The starting design is a 75-residue minibinder modelled against a GNAT family N-acetyltransferase from Bacillota.

Target: MEYEIESKKNLLTSSLVNAKSGTFFLVAKMNDNLIGTVSFGPCSSDIKKFTNNQLEAIGELGSLYVLPEFQGKGVGSALIHSIMKVLYESGVKQFCLDSGYKQAQSKWLRKFGEPYFIARDYWGKDRHHMVWLCKVSDYVKGQD

Starting binder: MIELSSDDNLLVIPLDDDELVLVIYFKDGGLEAYVAPADSPEDRSDAPATVRLVDSSTFDGGIEIYLVKVVKNEN

Structure prediction before any mutation:
Amino acid sequence: MEYEIESKKNLLTSSLVNAKSGTFFLVAKMNDNLIGTVSFGPCSSDIKKFTNNQLEAIGELGSLYVLPEFQGKGVGSALIHSIMKVLYESGVKQFCLDSGYKQAQSKWLRKFGEPYFIARDYWGKDRHHMVWLCKVSDYVKGQD
Amino acid sequence: MIELSSDDNLLVIPLDDDELVLVIYFKDGGLEAYVAPADSPEDRSDAPATVRLVDSSTFDGGIEIYLVKVVKNEN
Repeated sequence: MEYEIESKKNLLTSSLVNAKSGTFFLVAKMNDNLIGTVSFGPCSSDIKKFTNNQLEAIGELGSLYVLPEFQGKGVGSALIHSIMKVLYESGVKQFCLDSGYKQAQSKWLRKFGEPYFIARDYWGKDRHHMVWLCKVSDYVKGQD
Repeated sequence: MIELSSDDNLLVIPLDDDELVLVIYFKDGGLEAYVAPADSPEDRSDAPATVRLVDSSTFDGGIEIYLVKVVKNEN
């Protein structure tokens, strides 16, 4: 039997947000449904490859998913806001993420701005791979 | 990478070693998590997974956001 205990909050926060200590997840619950996720953890081999290890010490934001029935209701924004707050409070200053999926790329361009790196046509004509490098502090105040 | 199903009220996340999964589900009073073998997700292991409420919202239906991570037992 394991059980979360409020007294573990400070130790858990310090351990969970270190880019070298492993991946943690935020999970969104609405009513009795698990409806979305986001994660933060060590930089992936893909990002290391695309950036020649320039970002190997930078933690990666990933696993952002919202159930289709709950999209368009602000769940993704809430997950991003919450993970930025966790990262900020834990002293993490930067994060990275990548995507080869056009719909996600459109969202990340609006949310995070210009990519750090673009591998043009990596997946075929007009199918790029994009990598972002972002400052946590730019997103802590809940900007849209 | 992540399987999410609203019908089962259950989330199963493969861990890096492919032998284990992190299981997350809703139970009375909040979110629960545990670690299990990948081929037998119902066989809860002794390795703890921690769950902490980190945010909530009051828009329609309300959203609660929980932080979940596997914490190694020291044996």

The binder's sixth strand pairs with a target strand through backbone hydrogen bonds to Phe25, Val27 and Lys29. Alongside, binder Ile65 reaches a target helix at Ala78, Leu79 and Ser82, while binder Leu4 rests against target Leu34, Ile35, Tyr65 and Leu67.

All structures and binding outcomes here are computed, not measured. Each design modifies the baseline, the best design so far, and its substitutions carry forward only if it improves on it. Residues belong to the binder unless marked as the target's.

## Positions 4 and 70

Which direction does predicted binding move with Leu4 to Ile and Val70 to Ile? It stays flat. The binder shifts, and first-strand Ile4 keeps target Tyr65 and Leu67 but loses Leu34 and Ile35. In the sixth strand, Ile70 only grazes the target.

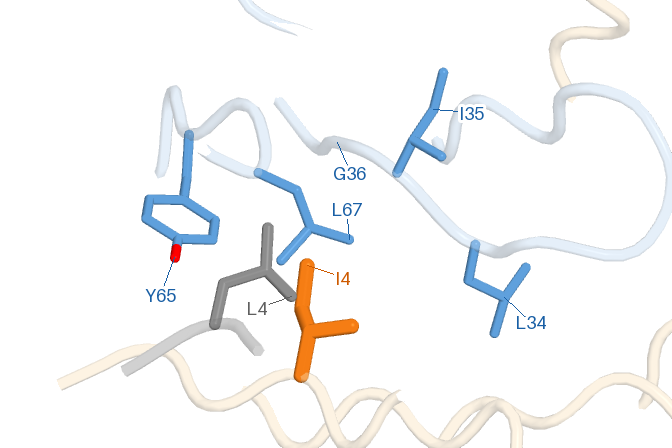
Leu4 to Ile near target Leu34, Ile35, Tyr65 and Leu67, with the old side chain gray, the new one orange and target residues blue. In every panel, a dashed line is a polar contact in that particular model; the text follows the consensus of the predictions, so the two can differ.

## Position 70

How would Val70 to Ile alone change the interaction? It likely wouldn't. Valine has no steady partner, and in the adjusted pose isoleucine just brushes target Ala19 and Thr23, probably burying little extra surface.

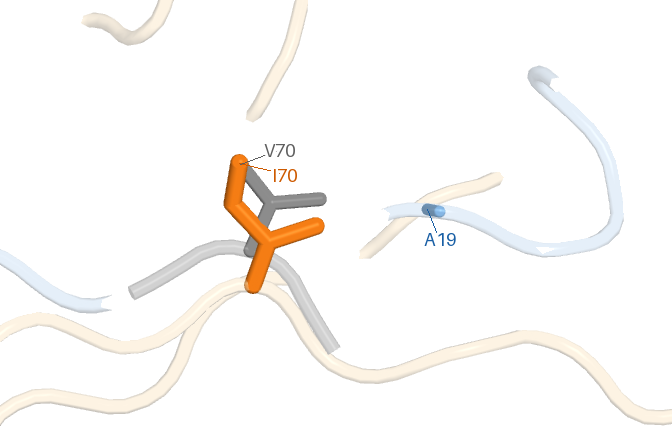
Val70 to Ile near target Ala19, with the old binder overlaid on the new pose.

## Positions 64 and 70

Where does Glu64 to Thr with Val70 to Ile land relative to the baseline? On par, by prediction. In the sixth strand, uncharged Thr64 loses the salt bridge to target Lys29 but retains the backbone hydrogen bond. The binder moves, and Ile70 meets target Leu16.

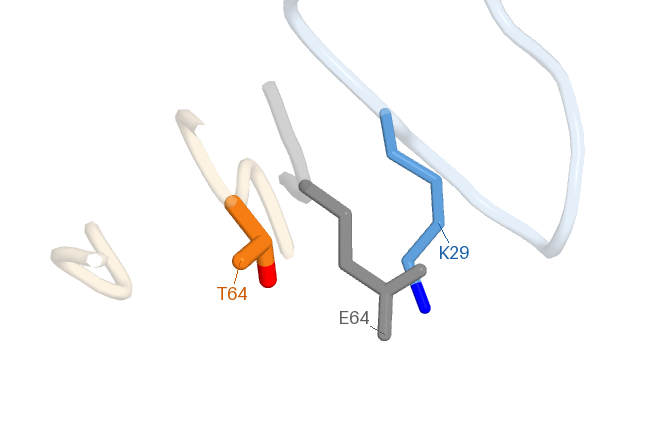
Glu64 to Thr beside target Lys29.

## Positions 11 and 69

Which way does computed binding go with Leu11 to Gly and Lys69 to Arg? Neither up nor down. Gly11, in the second strand, gives up leucine's contact with target Val27. Arg69 stays against target Phe24 but lacks lysine's hydrogen bond to the target's Ser21 backbone. The contacts don't explain this tolerance.

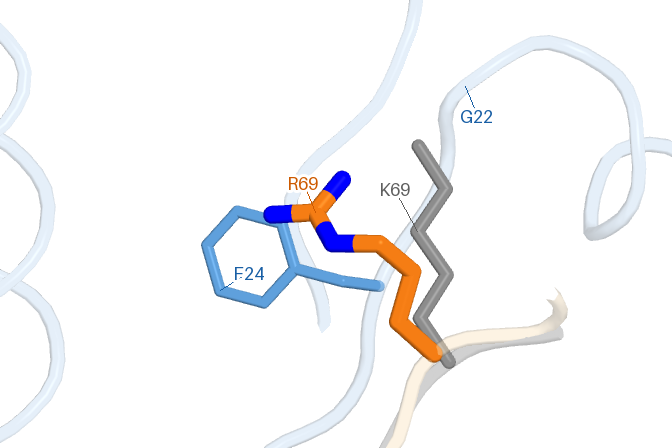
Lys69 to Arg near target Gly22 and Phe24, with the old binder overlaid on the new pose.

## Position 68

What would Val68 to Leu do to the interaction? It is predicted to strengthen it, making this the new baseline. The backbone bond to target Phe25 persists as the binder resettles. Asn9 and Leu11 gain contact with target Leu34, and Ile13 with target Thr37, although Asp55 leaves target Ser82. The benefit may come from this altered seating.

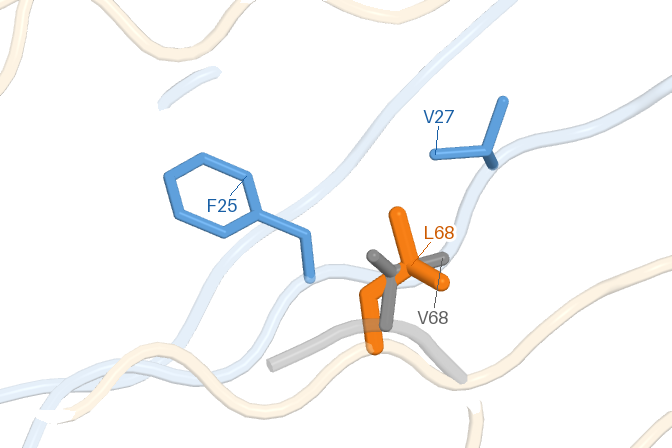
Val68 to Leu beside target Phe25 and Val27.

## Positions 2 and 26

Where does Ile2 to Tyr with Phe26 to Tyr land? Level with the baseline in the prediction. Tyr2, in the opening loop, touches target Ser63 and Tyr65 as isoleucine does. Third-strand Tyr26 keeps target Lys29 and Leu34 and adds Asp32, but neither new hydroxyl finds a hydrogen bond to the target.

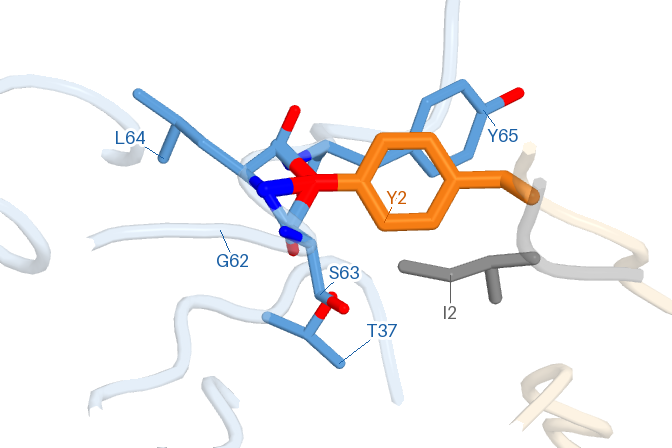
Ile2 to Tyr near target Thr37, Ser63 and Tyr65.

## Position 67

Which direction does predicted binding move with Leu67 to Lys? Downward. Lysine still lies against target Phe24 and Leu26 and also reaches Val86, but placing a charge among these nonpolar side chains is probably costly. The binder shifts, and the baseline's backbone bond from Val70 to target Thr23 disappears.

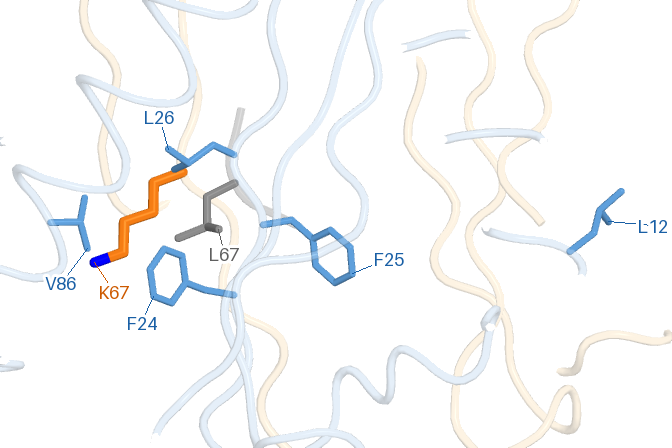
Leu67 to Lys among target Phe24, Leu26 and Val86.

## Positions 59 and 70

How would Phe59 to Trp with Val70 to Asn change the interaction? It would weaken it greatly, the model predicts. In the fifth strand, Trp59 extends beyond target Ala78 to His81 and hydrogen bonds to Ser82. But the binder is displaced: position 70 loses its backbone bond to target Thr23, and positions 13, 15 and 70 all leave target Phe25. Either substitution could be responsible.

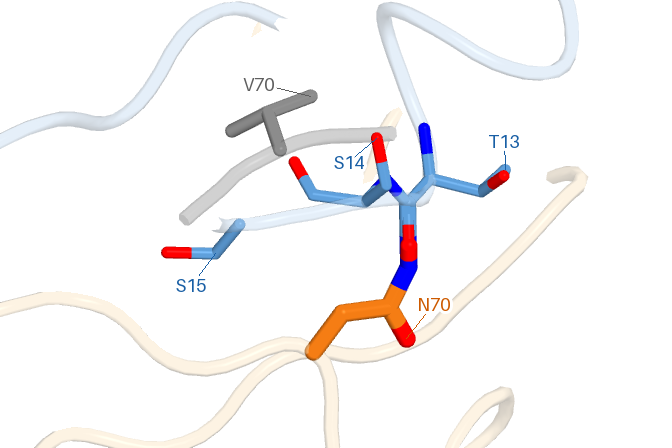
Val70 to Asn near target Thr13, Ser14 and Ser15, with the old binder overlaid on the new pose.

## Position 32

Where does Glu32 to Arg land against the baseline? About even, as computed. Neither residue at this fourth-strand position has a lasting target contact, which may be why reversing the charge matters little.

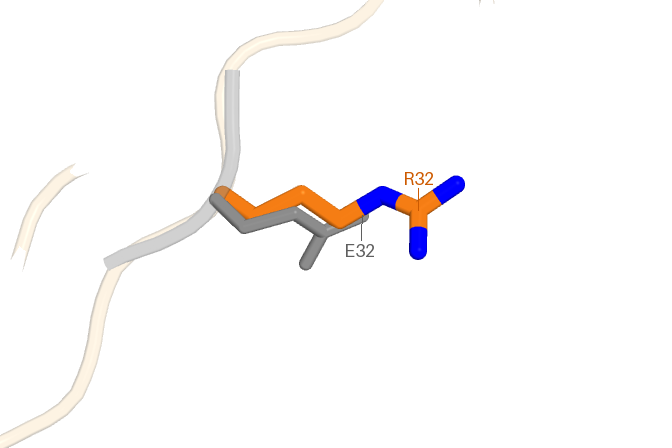
Glu32 to Arg, with no target residue close enough to draw.

## Positions 24 and 53

Which way does predicted binding go with Ile24 to Ala and Leu53 to Ile? It holds steady. Third-strand Ile24 only skims target Val27 and Leu34, so alanine has little to lose, and fifth-strand position 53 stays clear of the target. As the pose changes, Leu68 gains contacts while Val70 loses its backbone bond.

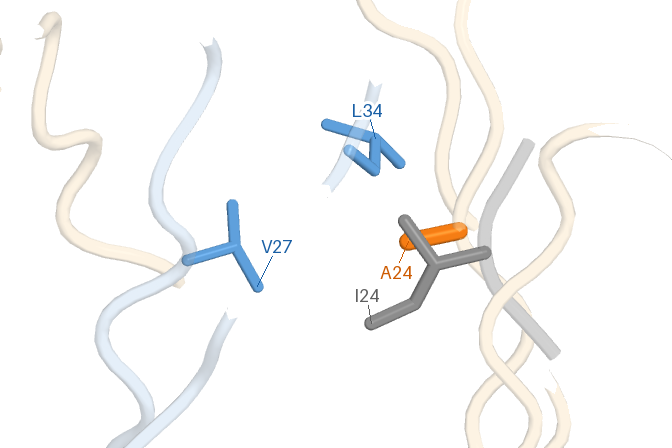
Ile24 to Ala near target Val27 and Leu34.

## Positions 4 and 59

What would Leu4 to Ile with Phe59 to Val do to the interaction? It is expected to strengthen it, and both join the baseline. Ile4 adds target Tyr65 to its Leu67 contact, the smaller Val59 eases away from target Ala78, and Leu68 gains target Val27. Ile4 appeared earlier in a neutral pair on another baseline, so neither substitution can claim the credit alone.

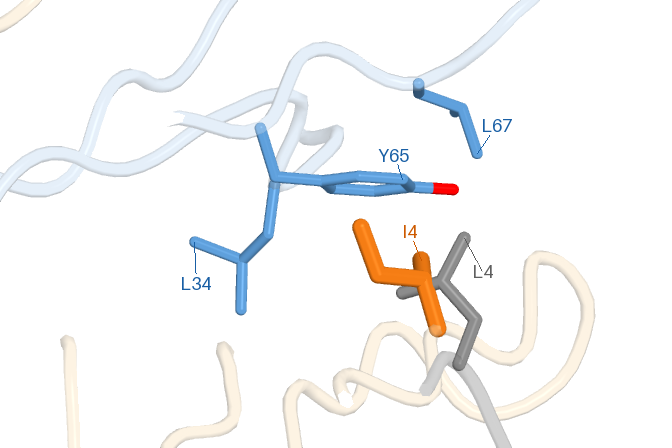
Leu4 to Ile near target Leu34, Tyr65 and Leu67.

## Position 63

Where does Ile63 to Leu land? On par with the baseline in predicted binding. This sixth-strand residue keeps target Met30 and loses Val75, suggesting some latitude in hydrophobic shape here.

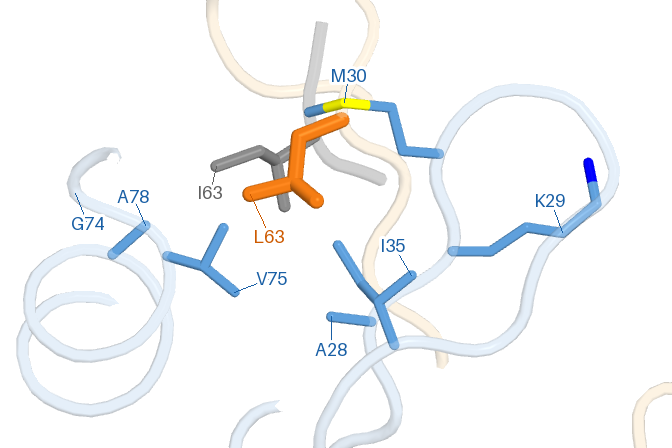
Ile63 to Leu near target Met30 and Val75.

## Position 64

Which direction does modelled binding move with Glu64 to Thr alone? Nowhere much. Threonine again drops the salt bridge to target Lys29 while preserving the backbone bond, and it still lies against that lysine. The charge pairing appears dispensable.

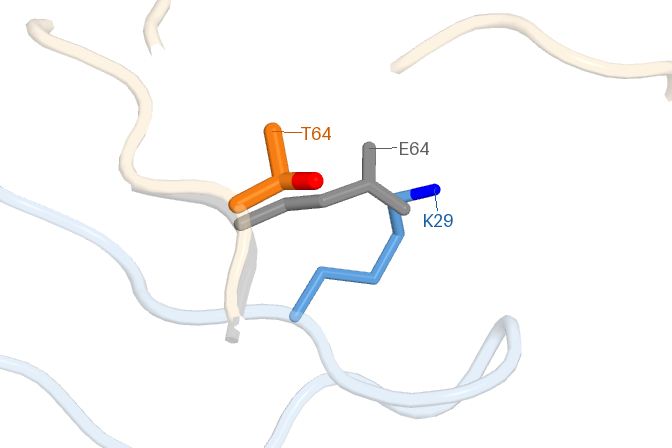
Glu64 to Thr next to target Lys29.

## Positions 15 and 62

How would Leu15 to Gln with Gly62 to Ala change the interaction? It is predicted to weaken it. Second-strand Gln15 still touches target Phe25, though a polar amide may suit that ring less well. Ala62, like glycine, merely skims target Lys29 and Met30 but allows less backbone freedom. The contacts don't identify the cause.

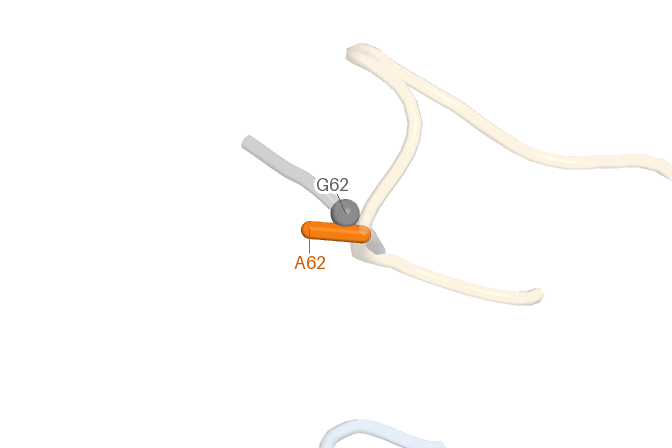
Gly62 to Ala, with no target residue close enough to draw.

## Positions 6 and 11

Where does Ser6 to Leu with Leu11 to Met land? Above the baseline in the prediction, so both carry forward. Ser6, in a loop, has no steady partner, whereas leucine reaches target Asn33, Leu67 and Phe70. Flexible Met11 keeps target Leu34 and adds Val27, Gly36 and Thr37. Together they plausibly bury more nonpolar surface.

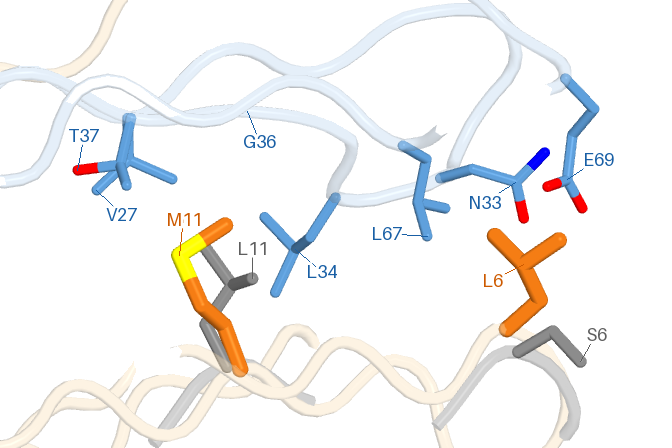
Ser6 to Leu and Leu11 to Met near target Val27, Asn33, Leu34, Gly36, Thr37 and Leu67.

## Positions 11 and 15

Which way does predicted binding go with Met11 to Asn and Leu15 to Tyr? Down. The binder repositions, short, polar Asn11 trades methionine's contacts for a glancing touch on target Pro42, and Tyr15 leaves target Phe25. Since Gly11 was tolerated in an earlier pair, lost bulk at position 11 may not be the whole explanation.

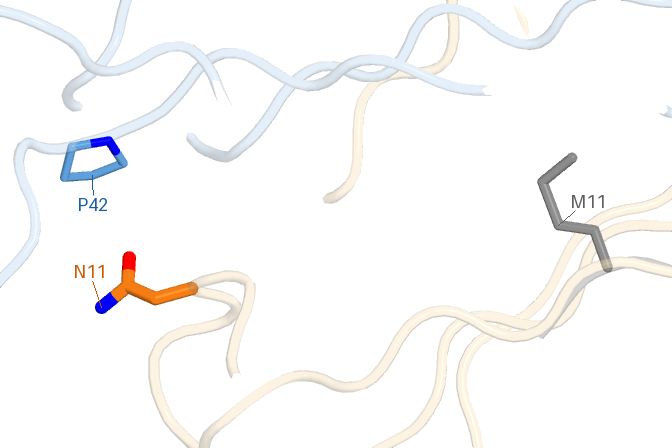
Met11 to Asn near target Pro42, with the old binder overlaid on the new pose.

## Position 49

What would Ala49 to Trp do to the interaction? It would weaken it, according to the model. Neither residue makes steady target contact from this fifth-strand position, so the contacts leave the drop unexplained.

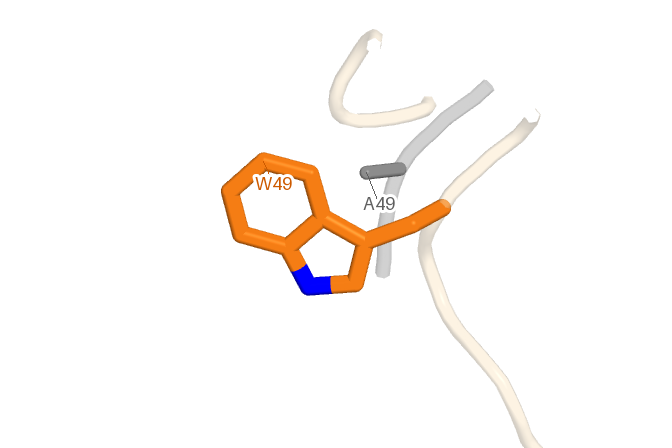
Ala49 to Trp, with no target residue close enough to draw.

## What the target wants

The best design combines Leu4 to Ile, Ser6 to Leu, Leu11 to Met, Phe59 to Val and Val68 to Leu. It is predicted to bind far better than the start, with a confidently modelled interface.

Final binder: MIEISLDDNLMVIPLDDDELVLVIYFKDGGLEAYVAPADSPEDRSDAPATVRLVDSSTVDGGIEIYLLKVVKNEN

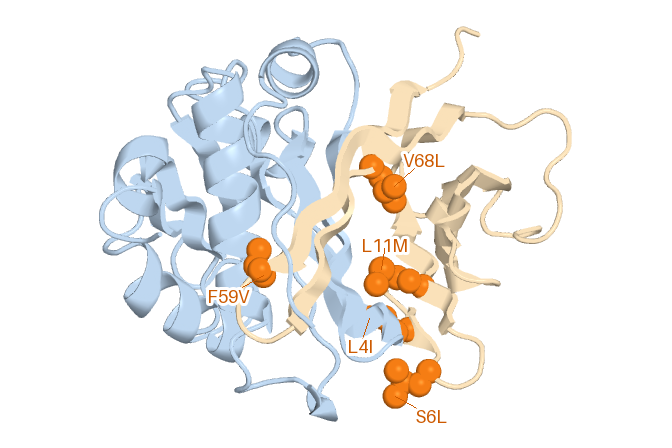
The final complex, with the target pale blue, the binder pale orange and side chains that differ from the start as orange spheres.

The predictions favor strand pairing from binder positions 64, 66, 68 and 70 to target Lys29, Val27, Phe25 and Thr23. Leucine beats valine at 68, while 64 needs no charge. Nonpolar side chains support the pairing: isoleucine or leucine at 63, Ile65 against target Leu26 and Leu79, Leu67 against target Phe24 and Leu26, and Ile13 and Leu15 against target Phe25.

They also favor hydrophobic coverage nearby, with Ile4 and Leu6 around target Leu67 and Met11 across target Val27, Leu34 and Thr37, plus a small Val59. These substitutions helped in pairs, so their individual worth is uncertain.

The predictions argue against lysine at 67 and tryptophan at 49. They also disfavor Gln15 with Ala62, Asn11 with Tyr15 and, most strongly, Trp59 with Asn70.